Side-chain replacements in an antibody against UPF0235 protein UWK_01622

The antibody Fv covers a surface of UPF0235 protein UWK_01622, from Thermodesulfobacteriota, made of a partly aromatic helix, the lysine-rich loop that follows it and a few neighbouring residues. All structures and binding effects here are predicted by computation, and none has been measured.

Target sequence: MPYLSNTGDGCLLLRVYVQPRASRNSFAGLHDNAMRLTITAPPVDGKANAAVIQFLASFLNVKKKDLEIKHGLQSRNKSVLIKGLSAEYIRSKVEAVSA

Starting antibody: VH: QVQLVQSGAEVKKPGSSVKVSCKASGGTFNNRMIGWVRQAPGQGLEWVGSVYPSFGITNYARKFQGRVTITADKSSNIAYMELTSLRFEDTAVYYCARGVESDDDDDDTDDSGGLEVWGQGTTVTVSS VL: QSALTQPPSASGSPGQSVTISCTGTYNDIGKDNYVSWYQQHAGKVPKLMIFEDSKRPSGVPDRFSGSKSGNTASLTVSGLQAEDEADYYCSSYIYPGGIYVFGGGTKLTVL

Co-folded model of the target and the binder:
Amino acid sequence: MPYLSNTGDGCLLLRVYVQPRASRNSFAGLHDNAMRLTITAPPVDGKANAAVIQFLASFLNVKKKDLEIKHGLQSRNKSVLIKGLSAEYIRSKVEAVSA
Amino acid sequence: QVQLVQSGAEVKKPGSSVKVSCKASGGTFNNRMIGWVRQAPGQGLEWVGSVYPSFGITNYARKFQGRVTITADKSSNIAYMELTSLRFEDTAVYYCARGVESDDDDDDTDDSGGLEVWGQGTTVTVSS
Amino acid sequence: QSALTQPPSASGSPGQSVTISCTGTYNDIGKDNYVSWYQQHAGKVPKLMIFEDSKRPSGVPDRFSGSKSGNTASLTVSGLQAEDEADYYCSSYIYPGGIYVFGGGTKLTVL
Repeated sequence: MPYLSNTGDGCLLLRVYVQPRASRNSFAGLHDNAMRLTITAPPVDGKANAAVIQFLASFLNVKKKDLEIKHGLQSRNKSVLIKGLSAEYIRSKVEAVSA
Repeated sequence: QVQLVQSGAEVKKPGSSVKVSCKASGGTFNNRMIGWVRQAPGQGLEWVGSVYPSFGITNYARKFQGRVTITADKSSNIAYMELTSLRFEDTAVYYCARGVESDDDDDDTDDSGGLEVWGQGTTVTVSS
Repeated sequence: QSALTQPPSASGSPGQSVTISCTGTYNDIGKDNYVSWYQQHAGKVPKLMIFEDSKRPSGVPDRFSGSKSGNTASLTVSGLQAEDEADYYCSSYIYPGGIYVFGGGTKLTVL
């Protein structure tokens, strides 16, 4: 799974490509080995990052505290640390919306 | 403001199927989870399943796995619950409900699973 | 039978406080899952009173409060009024997976 890697400590890193200032929050498919997300929030003062976390929390059904943007705070390409989920669970969620 | 309007009462025979609709009126589902909860006569609330209309992601109670299908059409703002192989024990009022709407800018708010806006309920009676 | 245990009934006099308990397993409640509480008057649809353990939706009076400790959640109704007479259900929203578990309900009687 090109969008997902194991950190070796029981956490996962999810690769996300973010398009801010969109008309709606959505999963827009896979893009360059990342989950492509559209978000309505502007890319200023952490608003886009907060919207990404909120979206992923709902999509994966986890709490925000179990998600952390590790890389790409100022970039459209982000890596998100995920606690307490299996790769299989995340794969199943992504496959369900990619069909 | 937003209301959930469900399809009308149904009388079904054992072994048949029922499909209940739930339409958002005066608003949209707002990318919120739609939950289906039933209540048998004189009994408590029981979760059947849920769907996120934006993603088509569903979750079903284990008891209903294999007999329930929940779908949503985001463009029409209608969600559906279909229950097959009906039994007498499936006699209940079936509710749809939408999750609590959160502010997208609120960093402290998790998706809670609280069901805030409820449809009026659809009575399904399974009788021979 | 429900996975969450509530007393089947509770009662109090007007102006008093009543607390309704909701007990589950570690995986159902104590694992930092979110508890909600619903009020249902006879013949009516349920109404959300508490979400995220202790938050009130707009329009719910502050005499309704929720708390959670260990594997037990509690709904406290203070300043009890006649219109509080209803059935009360707890639920837990289980992470991950978005699975709901409901309590069996408590019939609250105002004496």

Antibody residues carry H: or L: for the heavy or light chain, and target residues have no prefix. Numbering runs sequentially along each chain. Each mutant is compared with the parent sequence, meaning the best design up to that point.

The first mutant changes Y to F at position L:34 and Y to N at L:93, and the modelled interface deteriorates sharply. In the parent, L:Y34 rests against K63 and L:Y93 grazes N61. A tyrosine ring suits the long hydrocarbon stem of lysine. The mutant cannot be placed reliably on the target, so the lost hydroxyl at L:34 and the lost ring at L:93 both remain suspects.

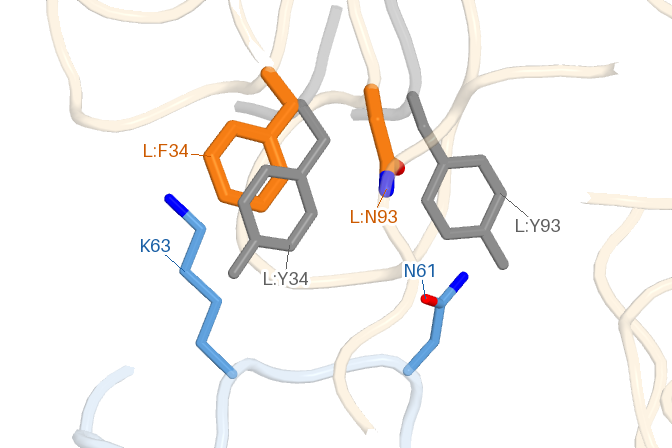
Y to F at L:34 and Y to N at L:93 near K63 and N61, with old side chains gray, new ones orange and target residues blue. In every panel, a dashed line is a polar contact in that particular model; the description keeps to bonds found in a majority of the models.

Next come F to Y at position H:55, N to S at H:59, S to G at H:102 and D to F at H:106. The modelled interface holds level. H:Y55 keeps the old ring's contact with target F55 and adds N25 and S58, so this partly polar site seems to have room for a hydroxyl. H:59 still brushes K93, and the other positions make no lasting contact.

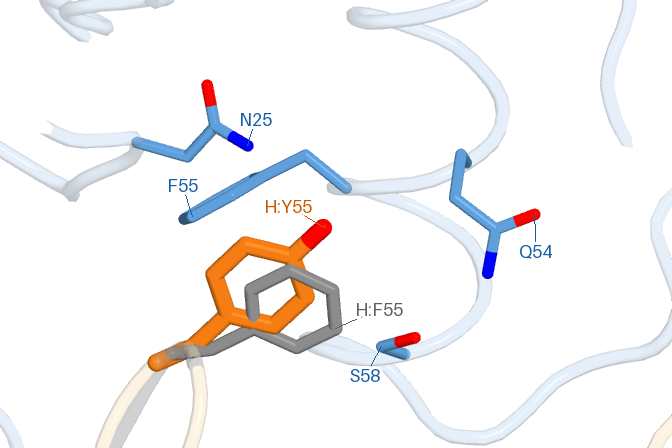
F to Y at H:55 with N25, Q54, F55 and S58, the old binder laid onto the new pose.

Replacing M with I at position H:33 leaves the modelled interface essentially unchanged. Neither hydrophobic side chain steadily touches the target, and the parent stays.

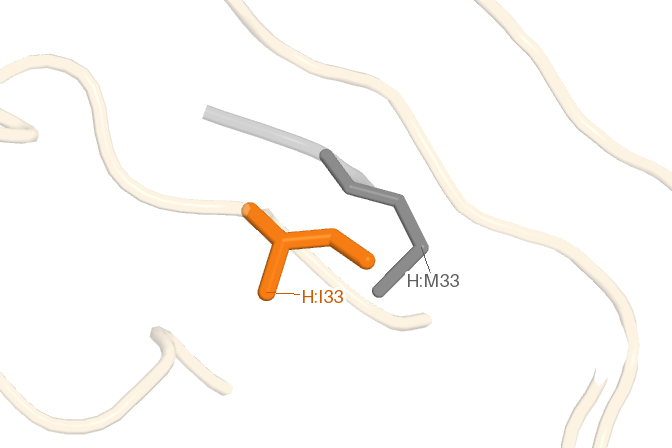
M to I at H:33, with no target residue close enough to draw.

With Y to F at position L:93 alone, the modelled interface improves. The tyrosine only grazes N61, and the phenylalanine has no persistent contact, so the contacts do not explain the gain. Given the earlier asparagine mutant, the ring may help support the light-chain CDR3 loop while its hydroxyl is dispensable. This becomes the parent sequence.

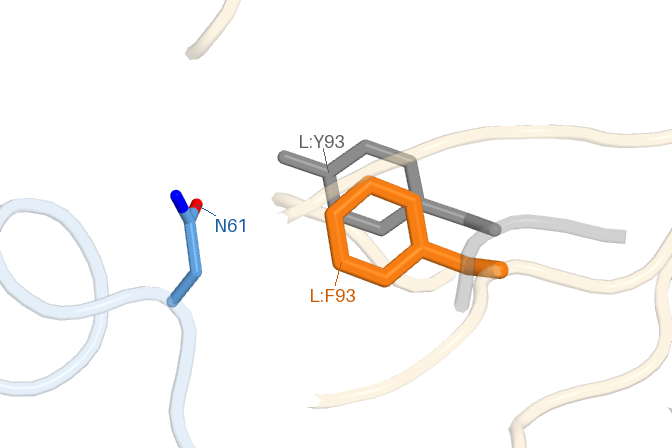
Y to F at L:93 near N61.

The following mutant combines R to Y at position H:32, I to W at H:57, N to L at H:59 and D to Y at H:108. The modelled interface deteriorates badly, and no dependable pose emerges. H:I57 normally sits against F59, while the others lightly touch Q54, N61, K93 or K64. Tryptophan might crowd the helix, but any of the replacements could be responsible.

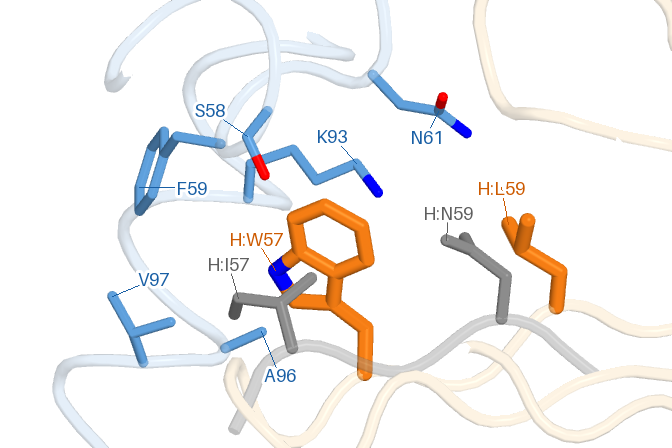
I to W at H:57 and N to L at H:59 with S58, F59, N61, K93, A96 and V97.

R to P at position H:32 with N to T at H:59 makes little difference to the modelled interface. Proline gives up a marginal contact with Q54, and threonine skims N61 and K93 as asparagine does. Like the earlier serine, this suggests that H:59 accepts small polar residues. The parent is kept.

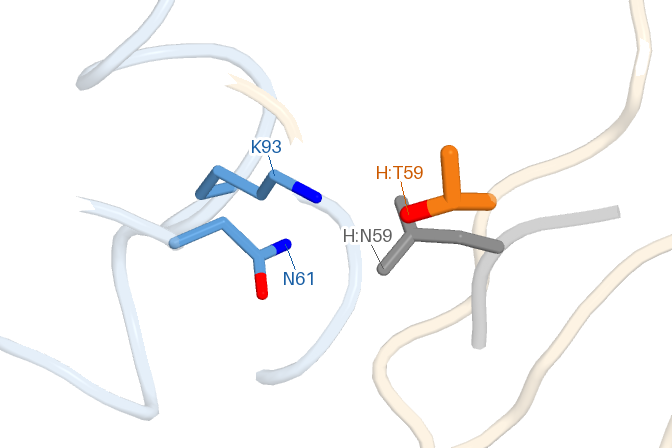
N to T at H:59 beside N61 and K93.

When N changes to S at position H:30 and G to Q at L:97, the modelled interface improves. H:30 has no steady target contact either way, and L:Q97 retains the glycine's faint contact with N61 but not with Y89. Next door, L:P96 gains a backbone hydrogen bond to N61 and loses contact with L85. A small adjustment of that loop may be the benefit, though neither replacement is tested alone. Both are carried forward.

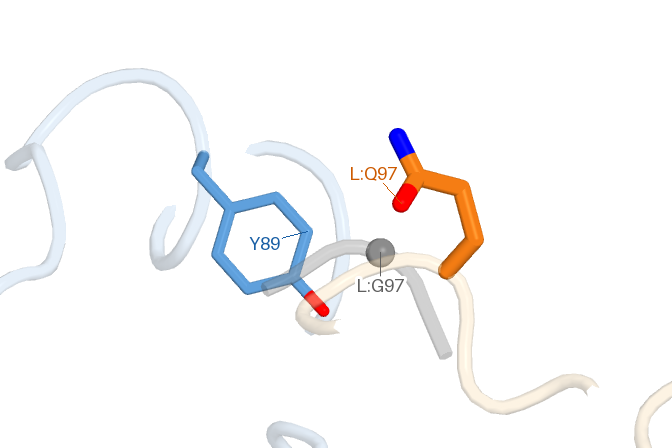
G to Q at L:97 near Y89.

D to Q at position H:110 is paired with P to Q at L:96, and the modelled interface deteriorates severely. H:D110 lies along K63 and K64 and hydrogen-bonds to the K64 backbone, whereas glutamine keeps only its packing against K64. H:T109 loses its bond to K64 too. L:Q96 gains a bond to the G84 backbone and contact with L85, but no longer packs against Y89. Removing an acid from the lysine loop is a plausible cause, as is losing proline's rigidity.

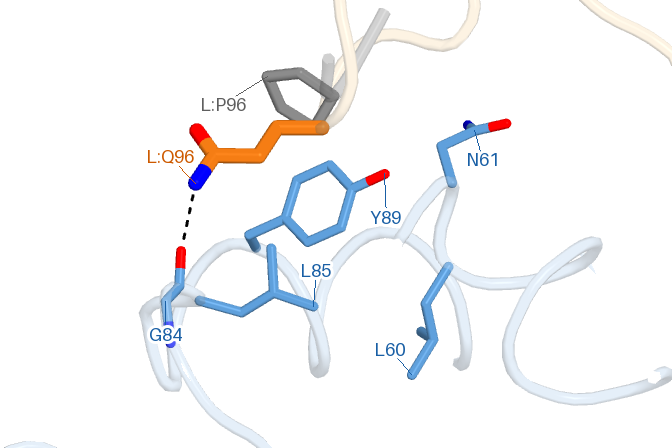
P to Q at L:96 with L60, N61, G84, L85 and Y89.

Another mutant has Y to I at position H:52, S to P at H:54, F to H at H:55 and D to N at L:32. Here the modelled interface deteriorates drastically, leaving no trustworthy pose. The parent sets H:Y52 against S58, H:S54 near N25, and H:F55 against N25, S26 and target F55. L:D32 forms salt bridges with K63 and K65, which neutral asparagine cannot do. Packing and charge are disturbed together, so their effects cannot be separated.

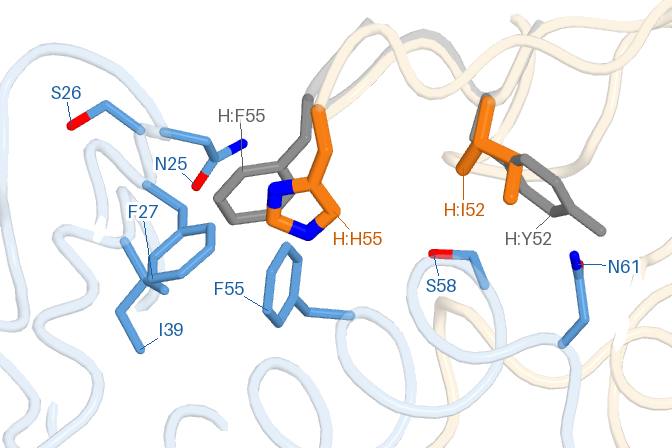
F to H at H:55 and Y to I at H:52, laid onto the earlier pose, with N25, S26, F27, I39, F55, S58 and N61.

S to L at position H:54, T to D at H:109, Y to L at L:34 and Y to E at L:95 together make the modelled interface deteriorate steeply. No reliable pose is found. The parent's tyrosines both lie against K63, with L:Y95 also covering N61 and V62, while H:T109 bonds to K64 and H:S54 grazes N25. Extra acids near lysines look attractive, but they may be a poor exchange for broad aromatic surfaces.

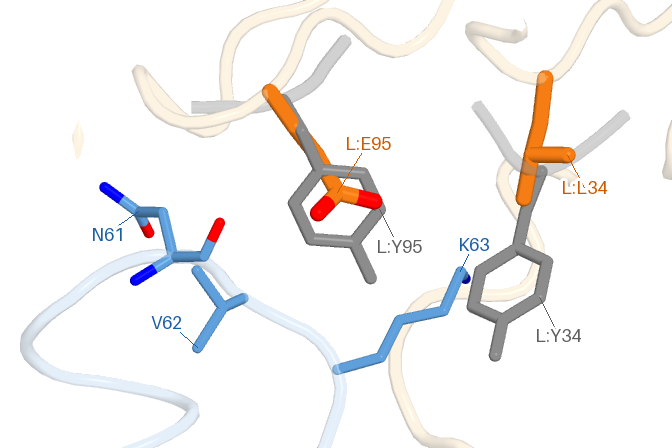
Y to E at L:95 and Y to L at L:34 with N61, V62 and K63.

For D to Q at position H:108 plus T to W at H:109, the modelled interface deteriorates greatly. H:108 still brushes K64, and the backbone hydrogen bond from H:109 survives, so the contacts give no explanation. Lost negative charge or added bulk in the heavy-chain CDR3 loop could matter.

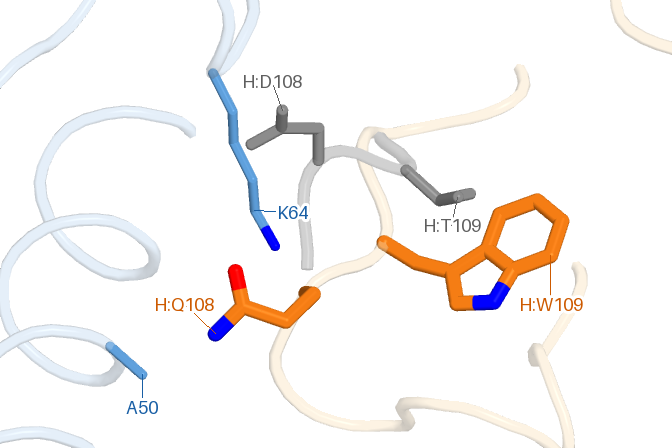
T to W at H:109 and D to Q at H:108 near A50 and K64.

Changing S to H at position H:54 and F to L at H:55 brings a large deterioration of the modelled interface. H:H54 only skims N25 and target F55. Leucine trades the ring's contacts with N25 and S26 for S58 and F59, while still touching target F55, and H:N59 loses a hydrogen bond to N61. A small residue followed by a large ring may fit better between the N25 loop and the helix.

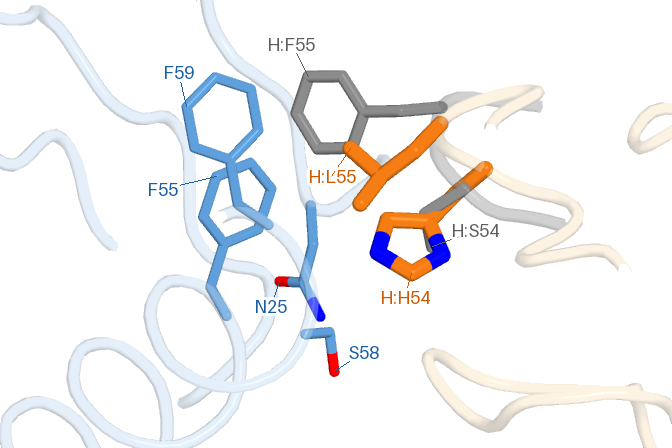
F to L at H:55 and S to H at H:54 with N25, F55, S58 and F59, the old binder laid onto the new pose.

With N to H at position H:31 and Y to F at H:52, the modelled interface deteriorates. Histidine presses against Q54, which asparagine only grazes, and H:F52 keeps the contact with S58. The added contact brings no net gain. The tyrosine hydroxyl may suit this polar face of the helix, or histidine may fit awkwardly.

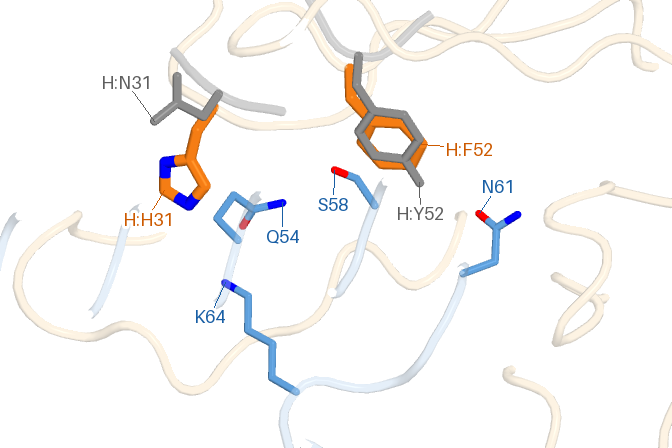
Y to F at H:52 and N to H at H:31 with Q54, S58, N61 and K64.

The next mutant carries N to D at position H:31, V to I at H:100, S to G at H:112 and G to D at H:113, and the modelled interface improves. None of the new residues steadily touches the target. Instead, H:Y52 gains contact with Q54 and H:D111 hydrogen-bonds to S58, while backbone bonds from H:D107 to K64 and L:P96 to Y89 disappear. The heavy-chain CDR3 may settle differently, and added negative charge may suit the lysines. The whole set enters the parent sequence.

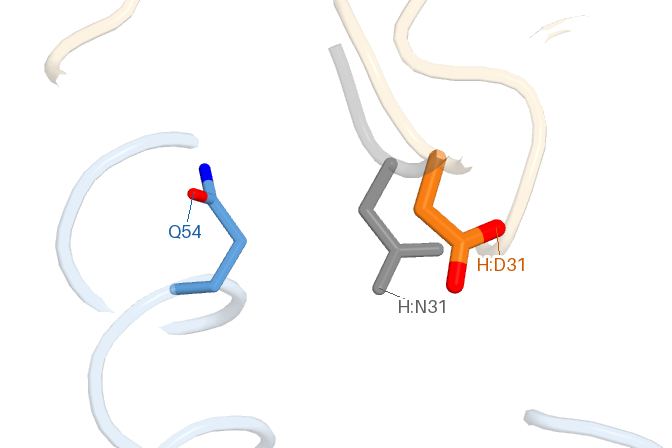
N to D at H:31 near Q54.

S to L at position H:54 now accompanies Y to R at L:34, P to G at L:96 and G to S at L:98. The modelled interface deteriorates heavily, with no credible pose. In this parent H:S54 hydrogen-bonds to N25, which a leucine side chain cannot do. Arginine puts positive charge where tyrosine meets K63, and glycine removes the proline ring lying against Y89. L:G98 only grazes N61. Several causes are therefore plausible.

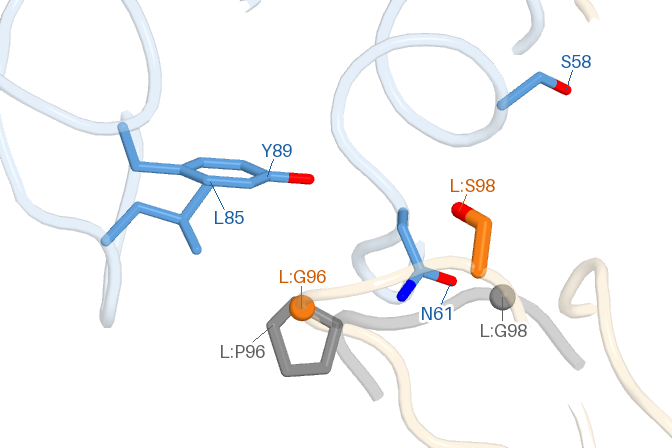
P to G at L:96 and G to S at L:98 with S58, N61, L85 and Y89.

Y to I at position H:52, I to H at H:57, T to I at H:109 and G to R at L:98 give a steep deterioration of the modelled interface. H:H57 keeps the contacts with F55, S58 and F59 and bonds to S58, L:R98 bonds to the backbone of A57 and V62, and H:I109 keeps its backbone bond to K64. However, H:I52 loses Q54 and hardly reaches S58, and the bonds from H:R32 to Q54 and H:N59 to N61 vanish. The new polar contacts apparently fail to compensate.

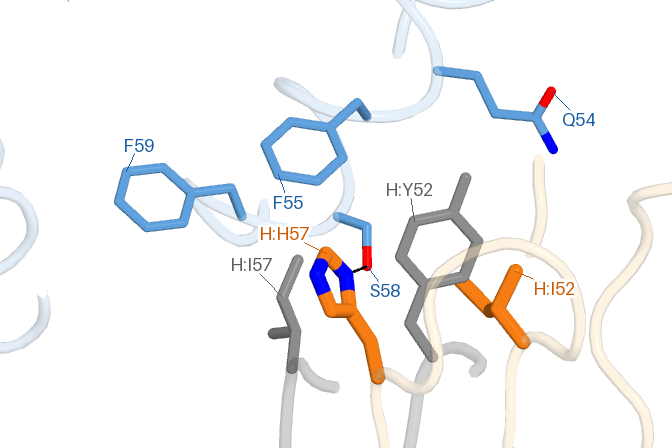
I to H at H:57 and Y to I at H:52 with Q54, F55, S58 and F59.

Combining F to H at position H:55, D to W at H:105, T to Y at H:109 and P to M at L:96 makes the modelled interface deteriorate. The pose shifts. H:H55 leaves N25 and S26 and bonds to S58 and the F59 backbone, while H:W105, unlike the aspartate, reaches A41, P42 and K47. H:Y109 keeps the backbone bond to K64, and L:M96 packs against L85 rather than Y89. H:R32 and H:Y52 lose their hold on Q54, so the wider footprint may come at the expense of the central fit.

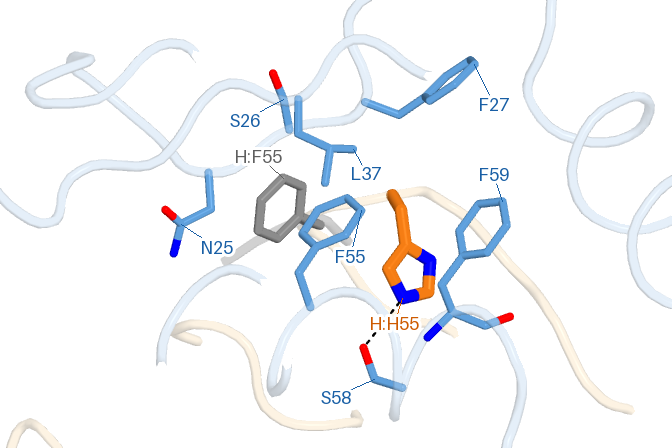
F to H at H:55 with N25, S26, F27, L37, F55, S58 and F59.

The best design overall carries H:S30, H:D31, H:I100, H:G112, H:D113, L:F93 and L:Q97. Its modelled interface is greatly improved over the start, although the predicted complex is only moderately certain.

Final antibody: VH: QVQLVQSGAEVKKPGSSVKVSCKASGGTFSDRMIGWVRQAPGQGLEWVGSVYPSFGITNYARKFQGRVTITADKSSNIAYMELTSLRFEDTAVYYCARGIESDDDDDDTDDGDGLEVWGQGTTVTVSS VL: QSALTQPPSASGSPGQSVTISCTGTYNDIGKDNYVSWYQQHAGKVPKLMIFEDSKRPSGVPDRFSGSKSGNTASLTVSGLQAEDEADYYCSSFIYPQGIYVFGGGTKLTVL

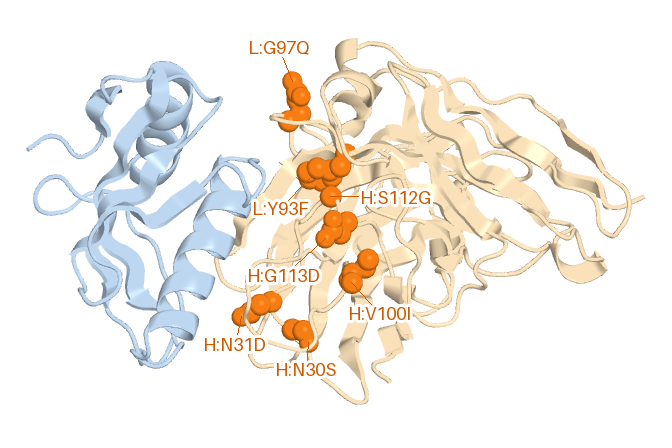
The final complex, with the target pale blue, the binder pale orange and side chains that differ from the start as orange spheres.

On the target helix, the predictions favor tyrosine at H:52 against Q54 and S58, phenylalanine or tyrosine at H:55 against target F55, and hydrophobic H:I57 against F55 and F59. Small polar residues suit the edges, with H:S54 bonding to N25, H:N59 to N61 and H:D111 to S58. At the lysine loop they favor acids and rings together: L:D32 and H:D110 beside the lysines, L:Y34 and L:Y95 against K63, and H:T109 at K64. L:P96 links N61 and Y89.

The predictions argue against enlarging H:54, putting leucine or histidine at H:55, neutralizing the acids by the lysines, or replacing H:Y52, H:T109, L:Y34 or L:P96. These warnings come from combined replacements, so individual blame is uncertain. The predicted gains come from keeping the main contact residues and adjusting positions around them that have little direct contact with the target.